The target is an integrase from Enterobacterales, possibly a single domain of it.

Target sequence: MKLSQLEAGMTVWSLSRSKMGNTTIKTVTLHSVVIQEVHDNHVIARWNGNAPRRFGETAISGWKKDKPILIRDRSGSARLATREEKAQILKTE

Starting nanobody, numbered sequentially along the chain: DVQLQASGGGSVQAGGSLRLSCVASQNISSFKITGWYRQVPGSQRERVALIIGDPYYLAGSVEGRFTISRDNAKNSIYLQMNNLKPEDSAVYYCRADSSSSYWGQGTQVTVSS

Modelled complex:
């Protein structure tokens, strides 16, 4: 996202890539980011419910407005759903 | 045309486990999406777990506790539910999609504290 899109009280989403436990298998994890204050070149936000801290435009550029949908393979490793997969998951009929 | 028969629901105490089964009347490998939804009276059905081809989706609230699987030889879809909580109490419906969506009749899961 861009700094200009953020408002106090807004929730946005951070993605992290990491290894699953003691394996070499990589996965994606989501964390909530709650915006508290918007300043000219940074925000104060609670990342994953932690104490508020400063985040600059580089961090903000990686945040997503809507909660991403994750899809998993047989190992349990998560990735972002493709546009087609997301449409299928959200389809009610 | 396609019939889905859900079973395996019941009453358990919190922390317990249940395994839901859903048997299809035709080859389950022909469906693009198969999985489980749940519904509490007065609320909309919520997605719990879906198999989309080979990969799968889990709702965040059940991650690490529920596992979805499929056995093509038995035309069955399973939901293994571990570490059950009172908020998991609902009617669980299996679903299978091809050109149309098909639903099972539901199986009640009740988790007491």
């Amino acid at each position: 996202m861009k700094l200009s899109q953020l408002e106090a009280g807004m929730t946005v989403w951070s993605l992290s890539r990491s290894k699953m436990g003691n394996t070499t298998i990589k996965t994606v994890t989501l964390h909530s980011v709650v915006i508290q204050e918007v300043h000219d070149n940074h925000v104060i936000a609670r990342w994953n419910g932690n104490a508020p801290r400063r985040f600059g435009e580089t961090a903000i550029s990686g945040w997503k407005k809507d909660k991403p949908i994750l899809i998993r393979d047989r190992s349990g490793s998560a990735r972002l759903a493709t546009r087609e997969e997301k449409a299928q998951i959200l389809k009610t009929e | 045309d396609v019939q889905l028969q859900a079973s395996g629901g019941g009453s358990v105490q919190a922390g317990g486990s249940l395994r839901l089964s859903c048997v299809a009347s035709q080859n389950i490998s022909s469906f693009k999406i198969t999985g489980w939804y749940r519904q509490v009276p007065g609320s909309q059905r919520e997605r719990v777990a879906l198999i989309i081809g080979d990969p799968y989706y889990l709702a965040g609230s059940v991650e690490g506790r529920f596992t979805i699987s499929r056995d093509n030889a038995k035309n069955s879809i399973y939901l293994q539910m571990n570490n059950l909580k009172p908020e998991d109490s609902a009617v669980y419906y299996c679903r299978a999609d091809s050109s149309s969506s098909y639903w099972g009749q539901g199986t009640q899961v009740t988790v007491s504290s």

All structures and effects on binding here are computational predictions rather than measurements.

## Design 1: P55A/Y56S

The binder is altered by P55A/Y56S, and its predicted grip on the target loosens. In the starting CDR2 loop, P55 rests against target I71, while Y56 lies against target R72 and D73 and forms a backbone-to-backbone hydrogen bond with R72. The variant cannot be placed reliably on the target, so its contacts are unknown. The starting nanobody remains the running best.

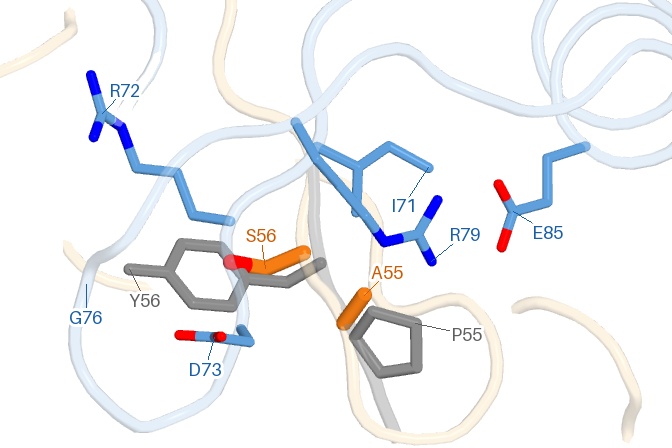
P55A/Y56S near target I71, R72 and D73, with old side chains in gray, new ones in orange and target residues in blue. These views use one predicted model apiece and draw its polar contacts as dashes; the text goes by what most predictions agree on, which may be fewer bonds.

## Design 2: K32N

Under K32N, the computed affinity hardly moves. Lysine and asparagine at this CDR1 position both merely graze target Q88, so the positive charge probably contributes little. The replacement is not kept.

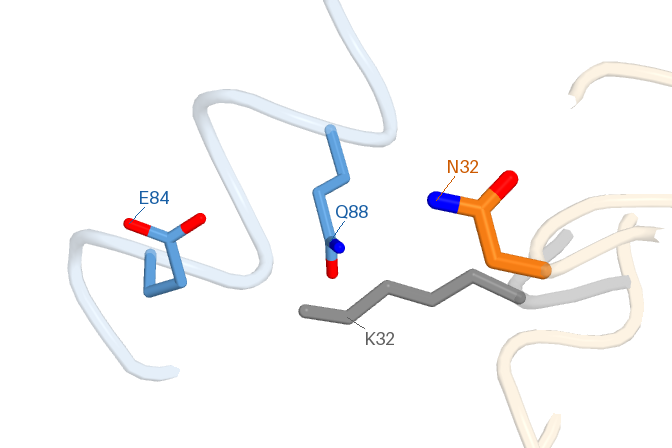
K32N beside target E84 and Q88.

## Design 3: P55G/D97G

Variant P55G/D97G shows a predicted gain in affinity. G55 only brushes target I71 and R72, and CDR3 position 97 has no lasting contact before or after.

Elsewhere, binder I33 reaches target I89, and binder Y37 and R95 gain hydrogen bonds to the backbone of target I89 and Q88, respectively. Some contacts go, including the salt bridge from binder D54 to target R74. Flexible glycines may let the loops settle differently, though neither can be credited alone. This becomes the running best.

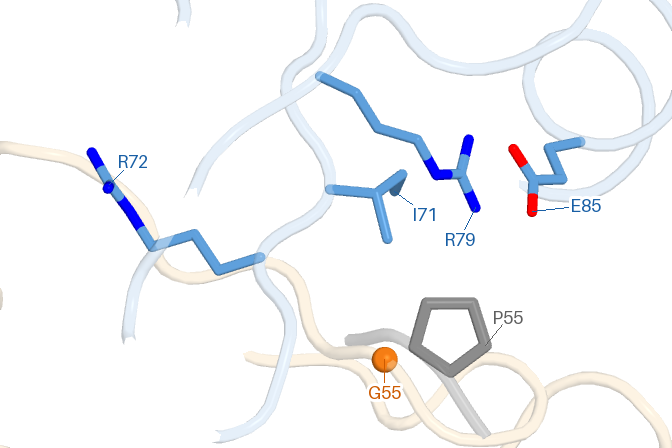
P55G with target I71, R72, R79 and E85.

## Design 4: S99G

Predicted binding after S99G is essentially unchanged. This CDR3 residue hydrogen-bonds to target K91 through its backbone, which glycine does just as serine did. The running best keeps S99.

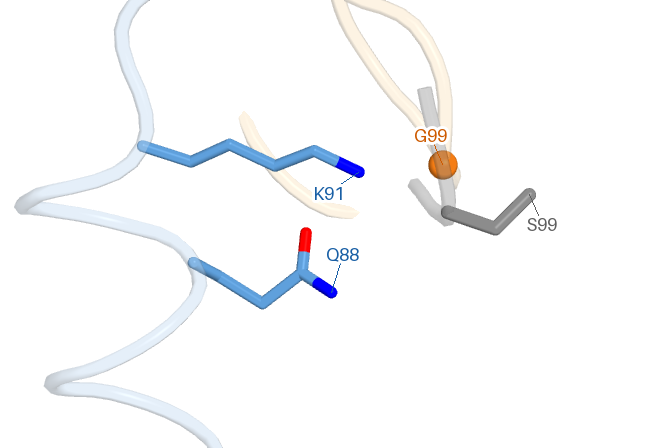
S99G near target Q88 and K91.

## Design 5: Y56D

With Y56D, the binder's modelled hold on the target weakens. The backbone bond to target R72 survives, but the side-chain contact goes. An aspartate might seem a natural partner for arginine, yet no salt bridge forms. The broad tyrosine ring appears to be worth more here than a negative charge, and it stays.

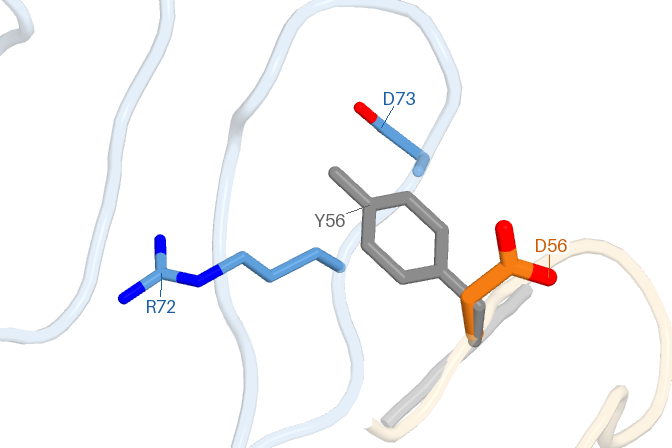
Y56D beside target R72 and D73.

## Design 6: S99V

Under S99V, the predicted affinity stays about level. Valine makes the same backbone bond to target K91 as serine and glycine, suggesting that the side chain matters little here. The running best is unchanged.

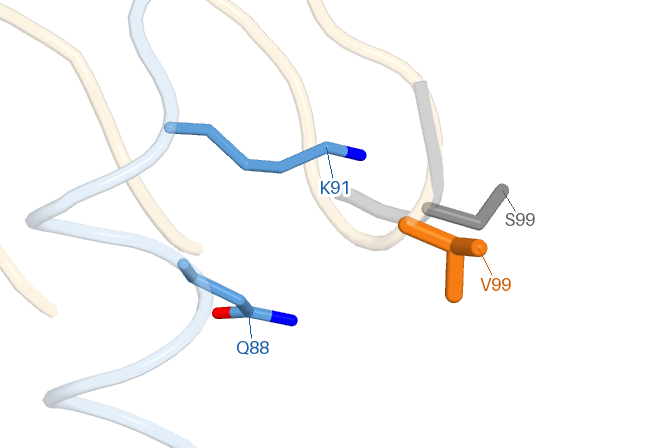
S99V near target Q88 and K91.

## Design 7: I33R/Y56F

Variant I33R/Y56F brings no real change in computed affinity. In CDR1, I33 lay against target Q88 and I89. R33 instead hydrogen-bonds to Q88 and leans on target K91, bringing like charges close together. Binder Y37 and R95 lose their bonds to the backbone of target I89 and Q88.

F56 preserves both the backbone bond and the ring contact with target R72, and also touches D73. The tyrosine hydroxyl may be dispensable, although the two replacements could offset each other. Neither is kept.

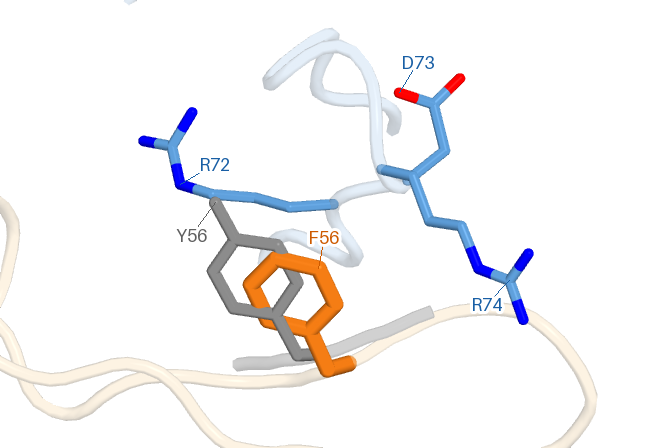
Y56F with target R72, D73 and R74.

## Design 8: L50I

After L50I, binding is predicted to improve. Both side chains at this CDR2 position sit against target I89, but isoleucine branches closer to the backbone and may fit that hydrophobic surface more snugly. Binder R47 and I52 also regain contact with target L90 and I71, respectively. This is the new running best.

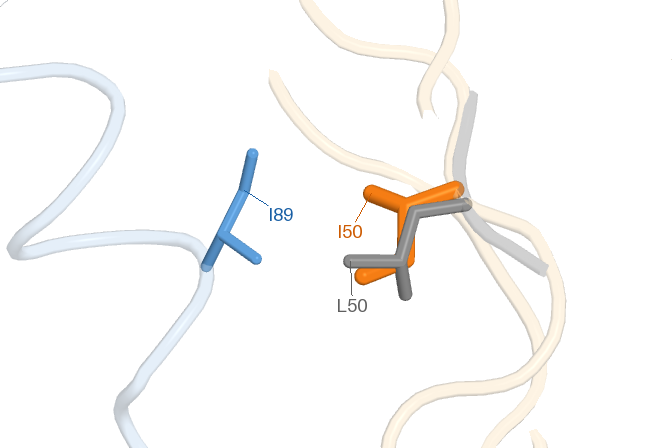
L50I against target I89.

## Design 9: I33L/Y57S

The replacements I33L/Y57S tighten the binder's predicted grip. L33 covers target Q88 and I89, as isoleucine did. In CDR2, Y57 rested on target I69, whereas the much smaller S57 hydrogen-bonds to the backbone of target L70, in a strand.

Binder Y37 gains contact with target T92, and binder R95 adds a bond to the backbone of target I89, while binder S99 lets go of target K91. Both replacements enter the running best, though this comparison cannot divide the credit.

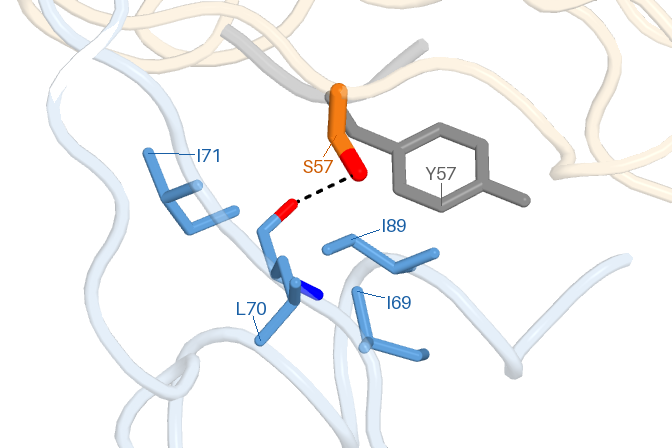
Y57S among target I69, L70, I71 and I89.

## Design 10: S57W/R95L

Under S57W/R95L, the modelled affinity falls. W57 gives up the bond to target L70 and only skims I69, L70 and I71. In CDR3, R95 was hydrogen-bonded to the backbone of target Q88, I89 and K91, a role leucine's hydrocarbon side chain cannot fill. Framework Y37 and R45 lose contacts too. Either replacement could be responsible, and both are dropped.

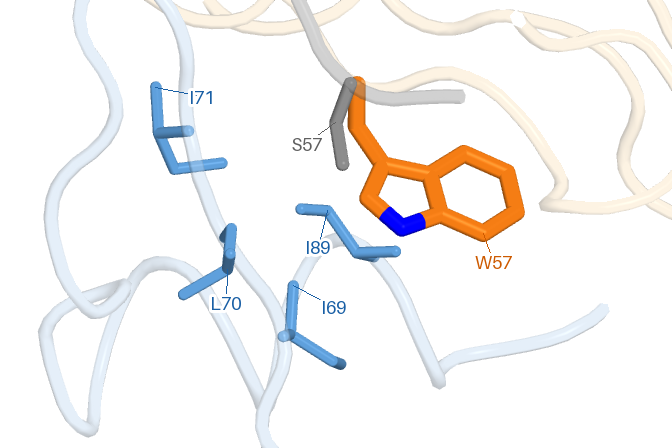
S57W near target I69, L70, I71 and I89.

## Design 11: G55A/G97A

Variant G55A/G97A comes with a predicted loss in affinity. Like the glycines, A55 just brushes target I71 and R72, and A97 target Q88. Only the contact between binder R45 and target T92 disappears, so the contacts explain little. One or both loops may need a backbone shape that glycine adopts more easily. The glycines stay.

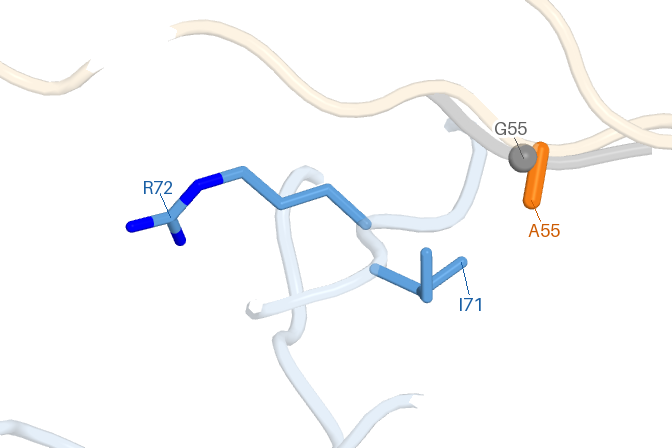
G55A beside target I71 and R72.

## Design 12: L33T/G97D

Computed binding after L33T/G97D is reduced. The shorter, more polar T33 loses target I89 and only grazes Q88. D97 comes near target K91 without forming a salt bridge. Binder Y37 also loses its bond to the backbone of target I89, and binder I52 leaves target I71. Thinner hydrophobic coverage is a plausible cause, but the lost glycine may matter too. Neither replacement is kept.

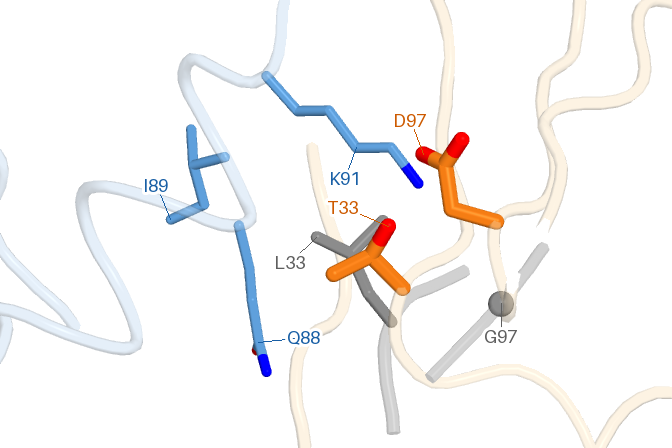
L33T/G97D near target Q88, I89 and K91.

## Design 13: L33T/S57A

Altered by L33T/S57A, the binder is expected to hold the target less firmly. T33 touches target Q88 but again misses I89, and binder R95 loses its bond to the I89 backbone. A57 is small like serine but has no hydroxyl, and the bond to target L70 vanishes. Either loss could explain the decline, and the running best stands.

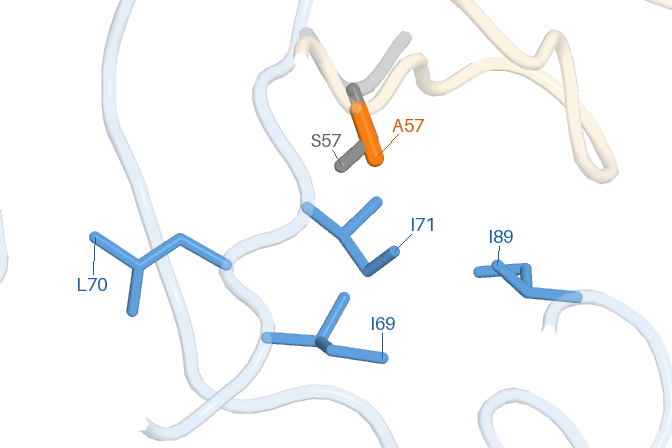
S57A among target I69, L70, I71 and I89.

## Design 14: Y56W/S57P

Under Y56W/S57P, the predicted affinity drops sharply. W56 retains its contacts with target R72, spreads across R74, S75 and G76, and hydrogen-bonds to the backbone of D73 and R74. P57, however, loses the bond to target L70 and makes no lasting contact.

The whole binder shifts, separating binder Y37, R47 and I52 from target T92, I89 and E85, respectively. The bulky ring, the rigid proline or both may pull it out of place, so a richer local interface need not mean a better design. The pair is discarded.

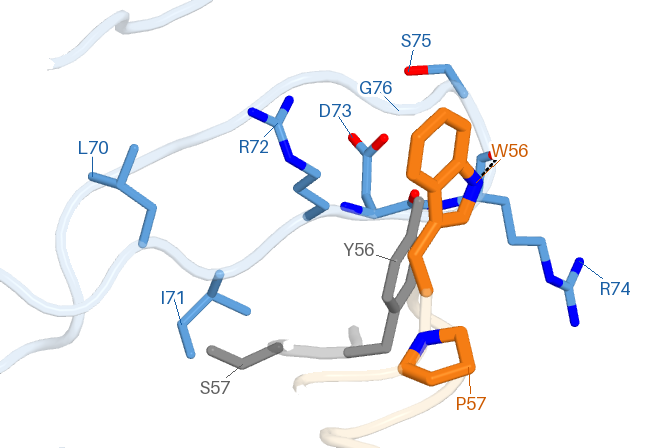
Y56W/S57P along target L70 through G76.

## Design 15: L33R

Variant L33R registers a loss in computed affinity. Arginine hydrogen-bonds to target Q88, but abandons I89 and sits against the like-charged K91. New backbone bonds from binder S98 and S99 to target K91 evidently do not compensate.

Arginine was tolerated in design 7, but there it replaced isoleucine, alongside Y56F and in an earlier background. Here leucine's hydrophobic contact seems more valuable, and L33 stays.

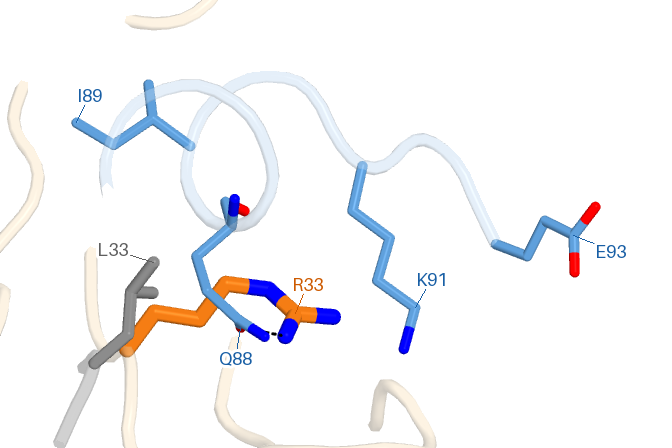
L33R with target Q88, I89, K91 and E93.

## Design 16: L33N

After L33N, binding is predicted to weaken. Asparagine is close to leucine in size but polar, and it loses target I89 while scarcely reaching Q88. Binder R95 also loses its bonds to the backbone of target I89 and K91. L33 may therefore both cover I89 and help hold CDR3 in place, and it is retained.

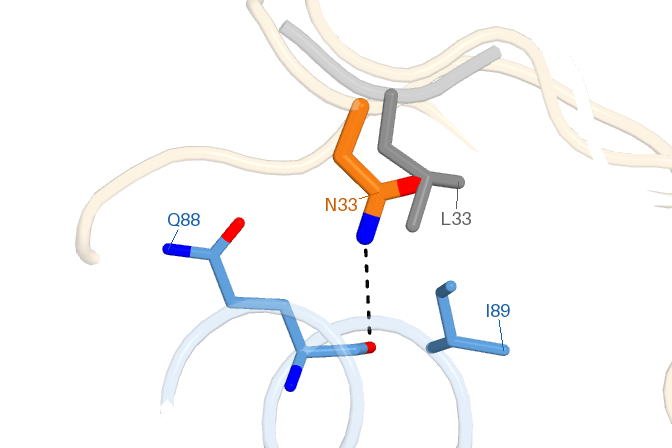
N33 from the L33N replacement beside target Q88 and I89.

## Design 17: L33V/Y56G

With L33V/Y56G, the modelled grip loosens greatly. Valine is hydrophobic but apparently too short, touching target Q88 without reaching I89. G56 keeps the backbone bond to target R72 but has no side chain to lay against it. Trimming both sites probably weakens two separate parts of the interface, though their shares are unknown. The running best is unchanged.

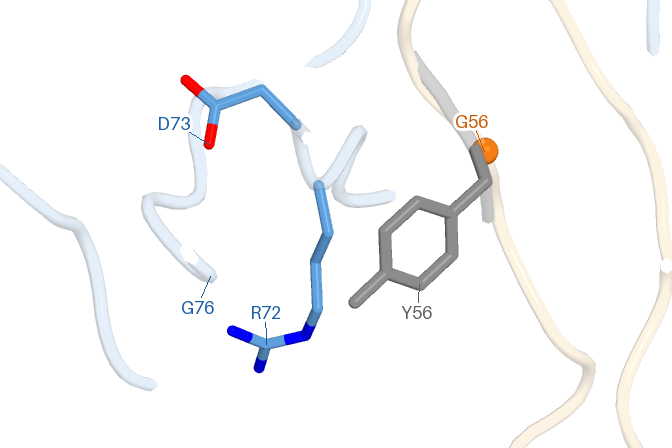
Y56G near target R72, D73 and G76.

## Design 18: R95W

Under R95W, the computed affinity moves downward. Tryptophan rests against target T92 but makes none of arginine's bonds to the backbone of Q88, I89 and K91. Binder Y37 loses its hold on target I89 and T92, and a new salt bridge from binder R47 to target E93 does not make up the difference.

Arginine's many hydrogen-bond donors likely suit the backbone carbonyls exposed at the end of this target helix. R95 stays.

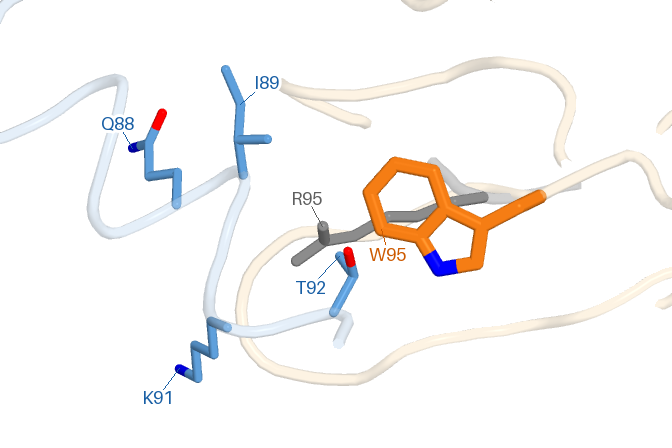
R95W with target Q88, I89, K91 and T92.

## Design 19: S57Y

Variant S57Y yields a predicted loss in affinity. The restored tyrosine returns to target I69, the bond to L70 disappears, and binder R95 loses its bond to the backbone of target I89. Because this undoes only one replacement from design 9, it shows that serine is favored in its own right, probably for its bond to L70. S57 is kept.

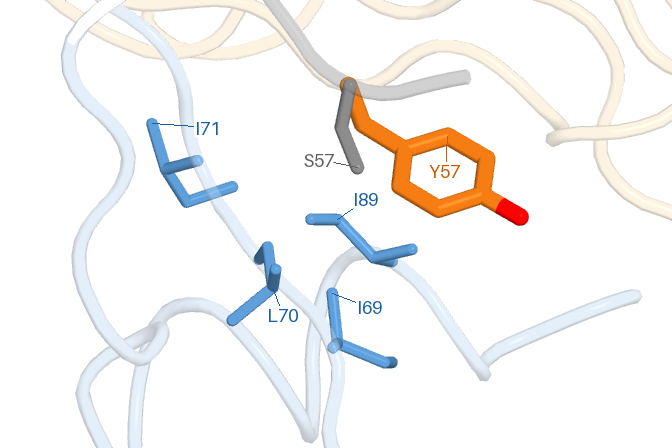
S57Y among target I69, L70, I71 and I89.

## What this target wants from a binder

The best overall is design 9, which carries I33L/L50I/P55G/Y57S/D97G. It is predicted to bind far better than the starting nanobody, with moderate confidence in the modelled interface.

Final sequence: DVQLQASGGGSVQAGGSLRLSCVASQNISSFKLTGWYRQVPGSQRERVAIIIGDGYSLAGSVEGRFTISRDNAKNSIYLQMNNLKPEDSAVYYCRAGSSSSYWGQGTQVTVSS

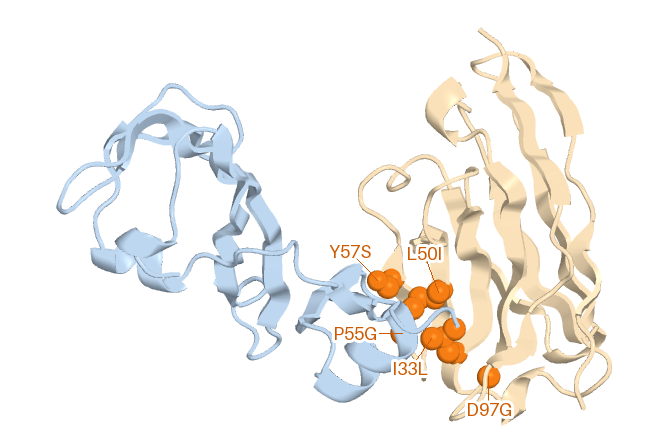
The final complex, with the target in pale blue, the binder in pale orange and side chains that differ from the start as orange spheres.

The predictions favor hydrophobic cover for target I89, supplied by binder L33, I50 and I52. Shape matters: isoleucine beats leucine at position 50, and position 33 does best with a nonpolar side chain long enough to reach I89. Around it, they favor binder R95 bonding to the backbone of target Q88, I89 and K91. Framework Y37 also bonds to the I89 backbone and joins R45 and W103 against target T92, though these framework residues were never varied.

Along the target's strand, the predictions favor a small hydrogen-bonding serine at binder position 57 for L70, and a tyrosine, or possibly phenylalanine, at 56 against R72, which also forms a salt bridge with binder E63. Glycines at binder positions 55 and 97 are favored as a pair, while 32 and 99 tolerate the replacements tried.

The changes to avoid, by these predictions, are shortening L33 or making it polar, removing the ring at 56, putting bulk at 57 and trading R95 for a hydrophobic residue. Extra contacts at one site appear to be of little use if they cost the binder its seat around target I89.